A binder has to trade the water around its target for something better, and that is hard when greasy and charged groups lie side by side. The site considered here, on an endonuclease domain-containing protein from Microbacteriaceae, is such a mixture: its helices display tryptophan, methionine and small aliphatic side chains, with arginines and aspartates close by. Nothing here has been tested at the bench, and both the structures and the effects on binding are computed.

The target sequence, which may be a single domain of the protein, is: MWSDSGLESLVVPRLRWLRLPLRRQAWVAGRRVDLLIGDRLVLQIDGAHHTGPQRDDDIAHDAALMLLGYHVIRVGYRHVVDDWPSVQDLIMRAVAQGLHLAR

The starting design, an 87-residue minibinder, is: SEEDLAIAERVARRASEALGEPSLKLLREERDREEPSSTTFYYQGDNMVLAVEYDADEPDPDSLRARVSRPEYYDTVEKIVKEVRAQ

Modelled complex:
């Protein structure tokens, strides 16, 4: 899980143009996620030391969210810092398909 | 509205031509929940996504905006938007 200050300074300003609800550190189905975009599009950002058991836990968490009807995009912090276009492309494709909208 | 779509189609057509993306196709329209006069039109091609936002109730330059998923195209898309807005 990525820091709230990183979300506030690096992610939210870059997505504000979407004019969608952006909820940092949202409580979703009894679990906390890094960013909720719209109604059900979740962005999870892995920290620098995302390894081993933490990765397995994240995989299980993402699957649980998917079963509850959420769409999950999981990216590394390096992409957010050094390759924002790749992160933006994933989000824009998801939004273009309506994956952020409630059913 | 038909006018809103026509404006978005002009942006998309010019972007398709200028950027070499002939397969840009409208996927969805989304009305802004907080500003219902504003509609965003999402176009997807093989190599990019283009979002065109139009709000007839806003004065220029805020009436028409666009975002493309690839940063090398940002300046070209912004120029197209300015040209379409000026007509």
């Amino acid at each position: 899980m990525w820091s709230d200050s990183g979300l506030e300074s690096l992610v939210v300003p870059r997505l504000r143009w979407l004019r969608l609800p952006l909820r940092r550190q949202a409580w979703v189905a009894g679990r906390r996620v890094d960013l909720l975009i719209g109604d059900r599009l979740v962005l999870q950002i892995d920290g620098a030391h995302h390894t081993g058991p933490q990765r397995d836990d994240d995989i299980a968490h993402d699957a649980a969210l998917m079963l509850l009807g959420y769409h999950v995009i999981r990216v590394g912090y390096r992409h957010v810092v050094d390759d924002w276009p790749s992160v933006q492309d994933l989000i824009m494709r998801a939004v273009a398909q309506g994956l952020h909208l409630a059913r | 509205s038909e006018e809103d779509l026509a404006i978005a189609e002009r942006v998309a057509r010019r972007a398709s031509e200028a950027l070499g993306e002939p397969s840009l196709k409208l996927l969805r329209e989304e009305r802004d929940r907080e500003e219902p006069s504003s509609t965003t039109f999402y176009y997807q091609g093989d190599n990019m996504v283009l979002a065109v936002e139009y709000d007839a109730d806003e004065p220029d330059p805020d009436s028409l905006r666009a975002r493309v998923s690839r940063p090398e195209y940002y300046d070209t898309v912004e120029k197209i938007v300015k040209e379409v807005r000026a007509q």

The binder meets the site with four strands, their adjoining loops and its second helix. Each candidate carries one or two swaps and is compared with the reference, the best design up to that point.

The first candidate combines p.Ala51Glu with p.Arg67Gly and comes out far behind in the prediction. In the starting design, Ala51 on the binder's third strand lies against target Trp17, while Arg67 on the fourth rests on target Trp17 and Met92. The altered binder cannot be placed reliably, so its contacts are unknown. Bringing a carboxylate to a hydrophobic patch and removing a long side chain from it could each be costly.

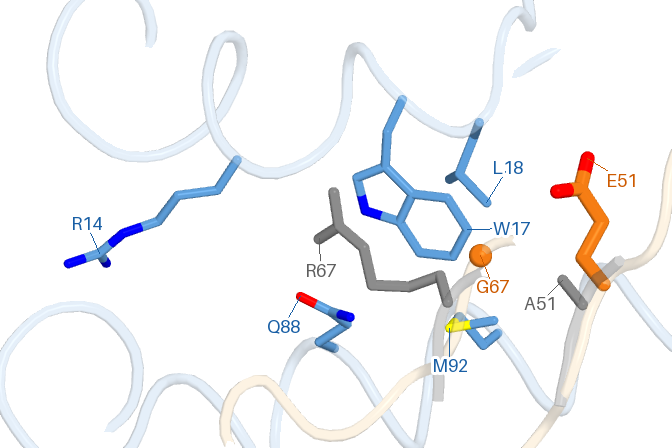
The swaps p.Ala51Glu and p.Arg67Gly near target Trp17 and Met92, with old side chains in gray, new ones in orange and target residues in blue. Only one of the repeated predictions is pictured each time, with dashes for its possible hydrogen bonds; the description keeps to bonds found in a majority of the models.

On its own, p.Ala51Ile is predicted to stabilize the complex greatly. Alanine reaches only target Trp17, whereas isoleucine touches Met92 as well, probably filling hydrophobic space that a methyl group leaves empty. Elsewhere, binder Arg65 and Ser69 gain hydrogen bonds, while binder Glu30 loses its hydrogen bond to target His100 and binder Asp32 its salt bridge to target Arg19. This candidate becomes the reference.

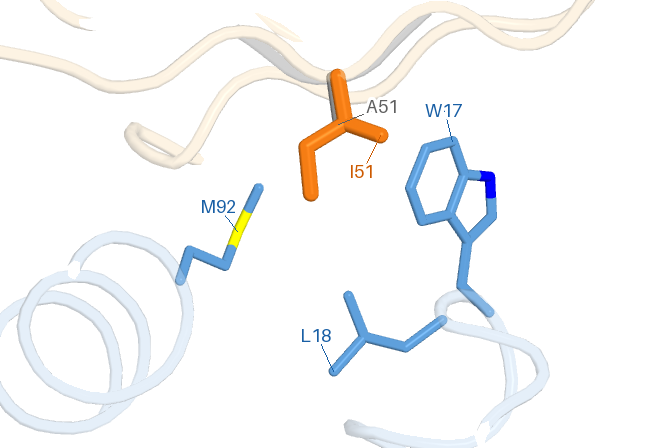
The swap p.Ala51Ile beside target Trp17, Leu18 and Met92.

Pairing p.Glu53Pro with p.Arg67Asp leaves the design far behind in the prediction. In the reference, Glu53 on the third strand forms a salt bridge with target Arg19, and binder Arg67 leans on target Trp17. No dependable arrangement emerges for the new complex. Proline lacks the backbone amide hydrogen used in strand pairing, and aspartate is a short, charged cover for an indole ring, so either may be responsible.

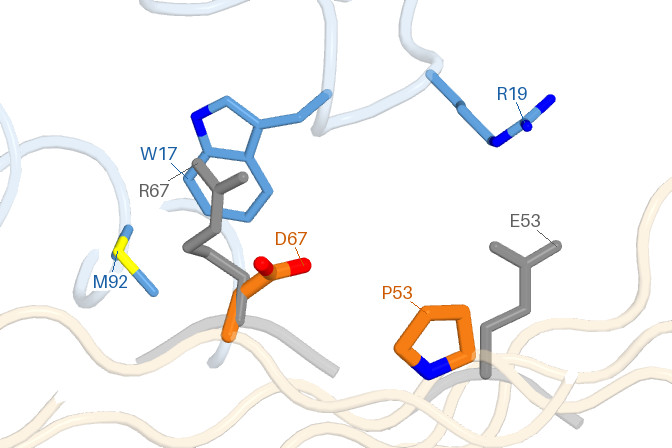
The swaps p.Glu53Pro and p.Arg67Asp with target Trp17, Arg19 and Met92.

Together, p.Tyr42Glu and p.Arg67Phe are predicted to destabilize the complex. The binder settles into a different position. Its residue 42, on the second strand, leaves target Val95 and Ala96 for a salt bridge with Arg19, and its residue 67 leaves target Trp17 for Arg14 and Trp84. Each new contact is chemically reasonable, yet they apparently do not repay the loss of the original fit.

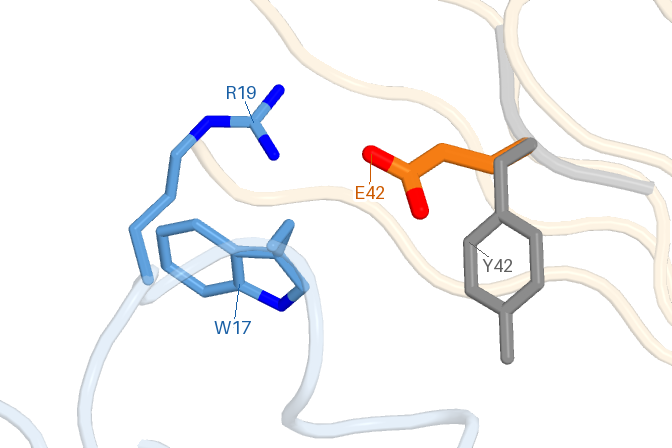
The swap p.Tyr42Glu near target Trp17 and Arg19, with the old binder superimposed on the new pose.

With p.Met48Gly and p.Glu53Gln, the candidate comes out ahead in the prediction. Binder residue 48 sits in a loop and only grazes the target in either form. At position 53, the salt bridge to target Arg19 gives way to hydrogen bonds with the backbone of target Trp17 and Leu18, and binder Glu30 and Asp32 recover their lost polar contacts. An amide can donate a hydrogen bond to a backbone carbonyl, which a carboxylate cannot. That may explain the gain, though the glycine could contribute too. Both swaps pass into the reference.

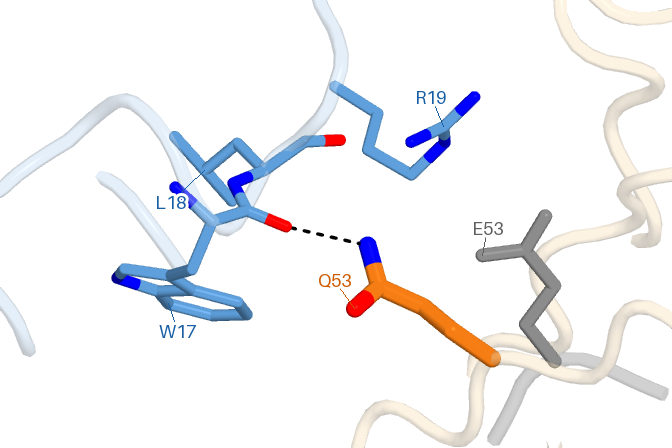
The swap p.Glu53Gln alongside target Trp17, Leu18 and Arg19.

The candidate bearing p.Asp62Gly and p.Val68Ile draws roughly level in the prediction. Binder loop residue 62 has no lasting contact before or after, and residue 68 on the fourth strand merely brushes target Met92 as either valine or isoleucine. Neither swap is kept.

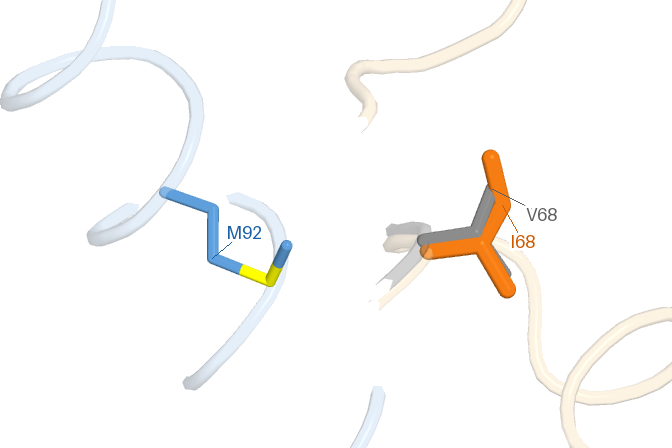
The swap p.Val68Ile next to target Met92.

Introducing p.Ser38Ile and p.Val84Ile is predicted to stabilize the complex. On the binder's second strand, Ser38 hydrogen-bonds to target Arg19, and isoleucine instead lies against that residue. Arginine has a hydrocarbon stem beneath its charged tip, so a nonpolar neighbor can suit it. Binder residue 84, in the second helix, makes no sustained contact in either form, but an effect through the fold cannot be excluded. Although binder Arg70 now approaches the like-charged target Arg93, this candidate becomes the reference.

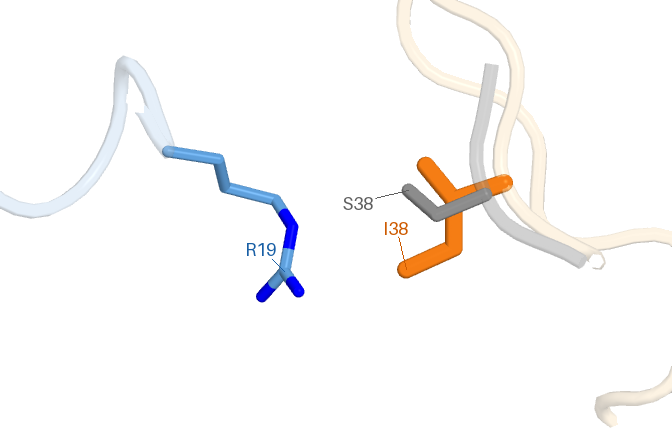
The swap p.Ser38Ile beside target Arg19.

A candidate with p.Gln53Met and p.Tyr74Arg comes out behind in the prediction. Methionine touches target Trp17, Leu18 and Arg19 but cannot reproduce glutamine's hydrogen bond to the Trp17 backbone. In the binder's second helix, Tyr74 hydrogen-bonds to target Gln88, whereas arginine finds no regular partner. The added packing seems not to compensate for the lost polar bonds, though the cost cannot be divided between the swaps.

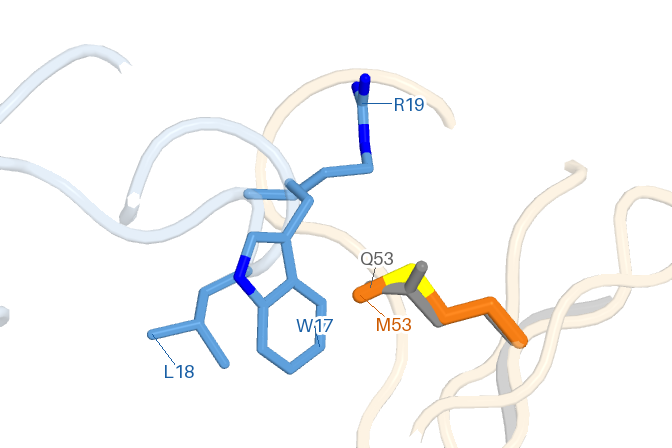
The swap p.Gln53Met with target Trp17, Leu18 and Arg19.

The combination of p.Leu27Asp and p.Ile38Lys is predicted to destabilize the complex severely. Leu27 on the binder's first strand covers target Ala96, which aspartate scarcely reaches. Lys38 still lies along target Arg19 but brings a positive charge to it. Binder Arg65 now sits near that arginine too, and binder Asp32 loses its salt bridge. Weaker packing and charge repulsion probably both play a part.

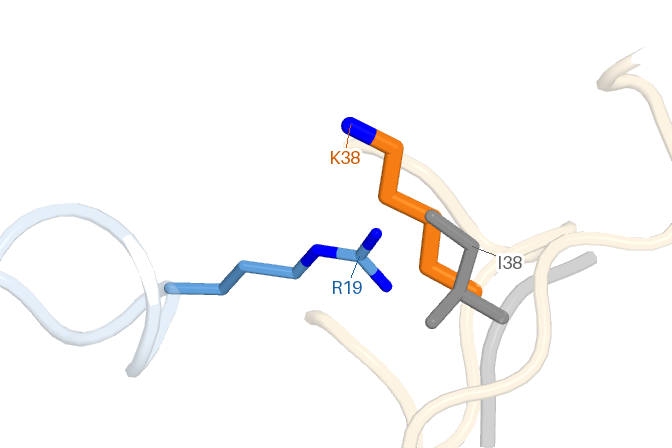
The swap p.Ile38Lys beside target Arg19.

Making the swaps p.Glu35Asp and p.Asn47Asp leaves predicted stability about where it was. Both are in binder loops. Residue 35 stays at the fringe of target Arg19, while residue 47 exchanges a hydrogen bond from its own backbone to target Arg93 for a salt bridge with the same arginine. An ion pair may earn little more than it costs in displaced water. The reference is unchanged.

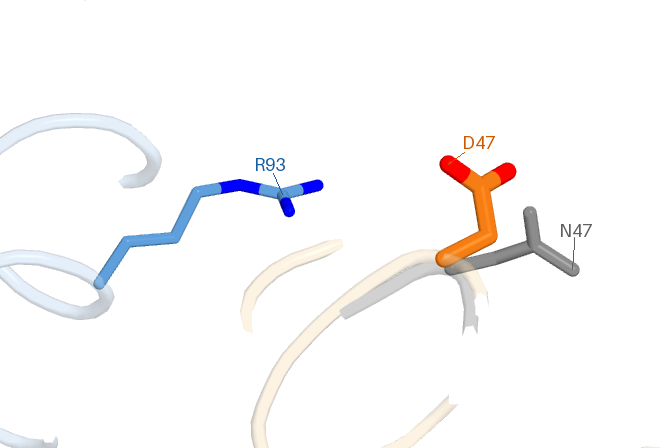
The swap p.Asn47Asp next to target Arg93.

The single swap p.Arg28Ala comes out neither ahead nor behind in the prediction. Arg28, on the first strand, hydrogen-bonds to the backbone of target Val95 and Ala96 and touches Gly98. Alanine keeps none of this, although binder Gln53 gains a bond to the backbone of target Leu18. The contacts do not readily explain why the loss matters so little, and the swap is not carried forward.

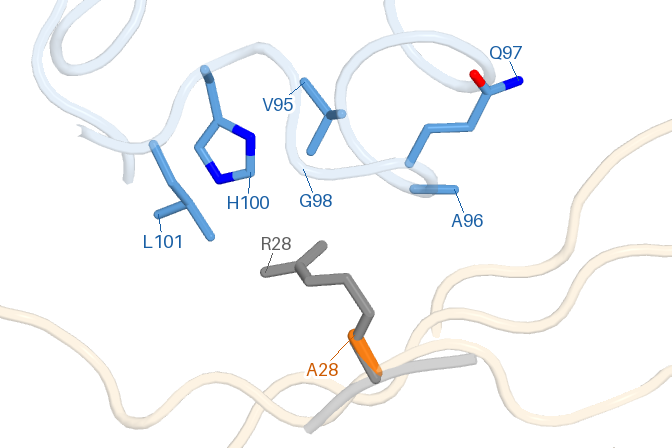
The swap p.Arg28Ala near target Val95, Ala96 and Gly98.

When p.Asp32Gly accompanies p.Ile51Leu, the design falls behind in the prediction. Glycine removes the binder loop's packing and salt bridge with target Arg19, though binder Glu35 takes up a salt bridge there. Leucine holds on to target Trp17 but loses Met92. Since leucine and isoleucine are isomers, this suggests that the position of the branch matters, but the loop swap may account for some or all of the decline.

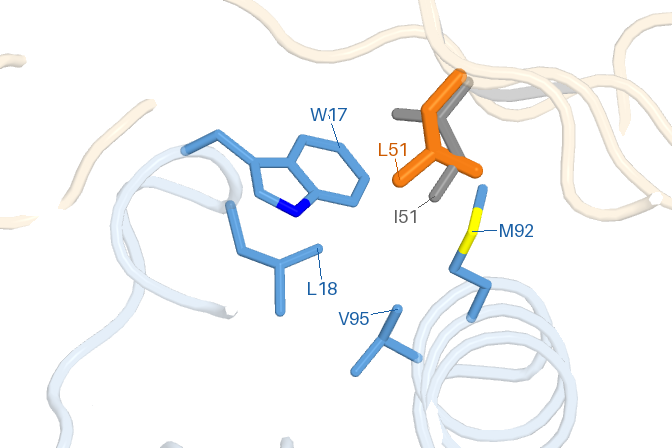
The swap p.Ile51Leu among target Trp17, Leu18, Met92 and Val95.

For p.Arg33Leu, the prediction is essentially a tie. This binder loop residue keeps its contact with target Pro21 and gives up a salt bridge to target Asp39. The bond from binder Glu30 to target His100 also disappears, as does the close approach of binder Arg70 to target Arg93, so losses and relief may cancel. The reference retains arginine.

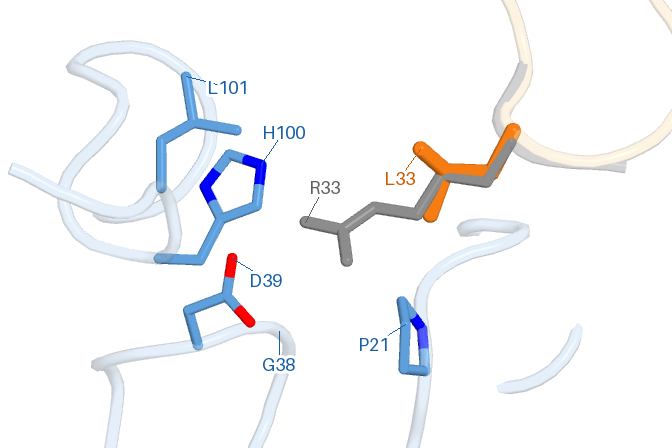
The swap p.Arg33Leu with target Pro21, Asp39 and His100.

Joining p.Arg28His to p.Pro71Val puts the candidate far behind in the prediction. In the reference, binder Arg28 holds the target backbone at Val95 and Ala96, and Pro71 in the binder's second helix sits against target Pro85. The candidate has no trustworthy placement. Because alanine is tolerated at 28, suspicion falls on losing the proline, whose rigid ring may set the local backbone shape. Histidine could nevertheless cause trouble of its own.

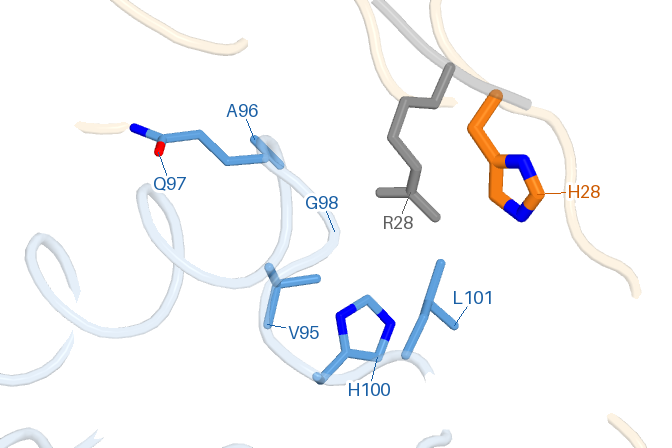
The swap p.Arg28His near target Val95, Ala96 and Gly98.

By itself, p.Ile51Lys is predicted to destabilize the complex greatly. Lysine still touches target Trp17 and even hydrogen-bonds to the backbone of Trp17 and Leu18. However, binder residues 51 and 49 both lose contact with target Met92, and binder Gln53 loses its bond to the target backbone. The lysine appears to take over its neighbor's polar role while leaving its own hydrophobic one unfilled.

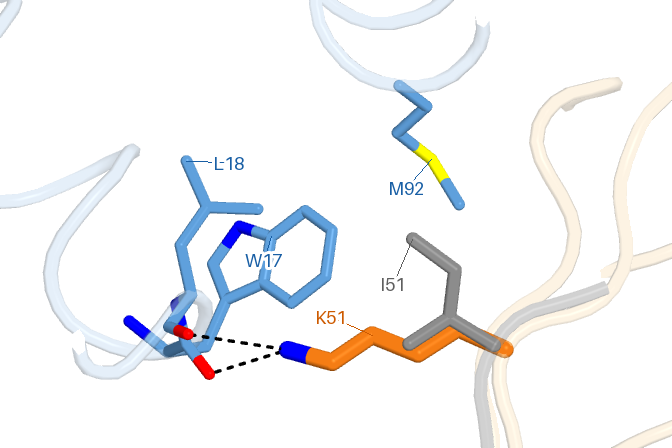
The swap p.Ile51Lys beside target Trp17, Leu18 and Met92.

With p.Tyr42Phe, the complex is predicted to be about as stable as before. Either ring on the binder's second strand covers target Val95 and Ala96, which suggests that the hydroxyl adds little. Tyrosine stays in the reference.

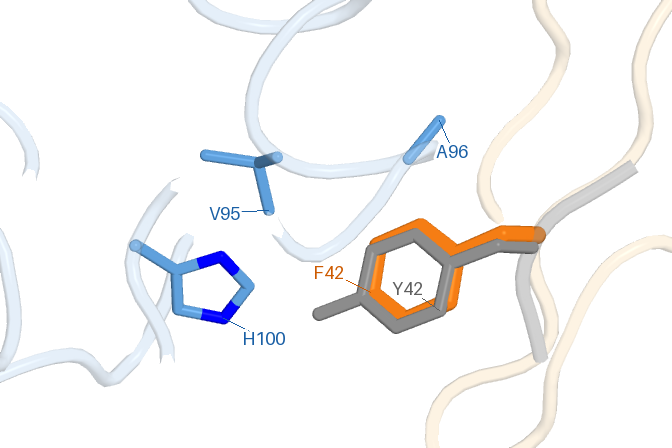
The swap p.Tyr42Phe with target Val95, Ala96 and His100.

The pair p.Gln44Asp and p.Ile51Met comes out behind in the prediction. Binder residue 44, on the second strand, has no persistent target contact in either form. Methionine preserves isoleucine's contacts with target Trp17 and Met92 and adds Leu18, so contacts alone do not explain the result. A flexible side chain may cost more to immobilize, or aspartate may suit the strand poorly.

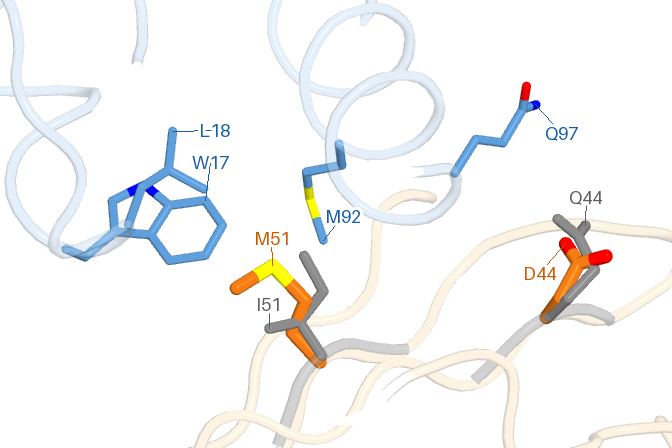
The swaps p.Gln44Asp and p.Ile51Met with target Trp17, Leu18, Met92 and Gln97.

The best design overall carries p.Ser38Ile, p.Met48Gly, p.Ala51Ile, p.Glu53Gln and p.Val84Ile. It comes out far ahead of the starting design in the prediction, and its interface is modelled with confidence.

Its sequence is: SEEDLAIAERVARRASEALGEPSLKLLREERDREEPSITTFYYQGDNGVLIVQYDADEPDPDSLRARVSRPEYYDTVEKIVKEIRAQ

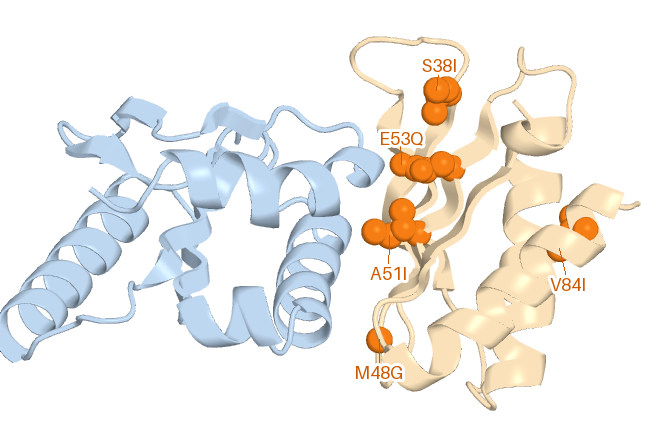
The whole final complex, with the target in pale blue, the binder in pale orange and side chains that differ from the start as orange spheres.

The predictions favor, most clearly, a hydrophobic side chain at binder position 51 that spans target Trp17 and Met92, with isoleucine the best of those tried. Around it, the favored design covers target Met92, Val95 and Ala96 with binder Val49, Leu27 and an aromatic ring at 42, either tyrosine or phenylalanine. On the less direct evidence of paired swaps, the predictions also favor an amide at 53 that bonds to the target backbone, a nonpolar residue at 38 and an acidic one at 32 beside target Arg19, and retention of binder Arg67, Pro71 and Tyr74. The binder's arginines at 28 and 33 can give way to alanine and leucine, respectively, with little predicted change. The changes to avoid are a charge at 51 and, more tentatively, acids at the packing positions 27, 42 and 67, a positive charge at 38 facing target Arg19, and proline within the third strand.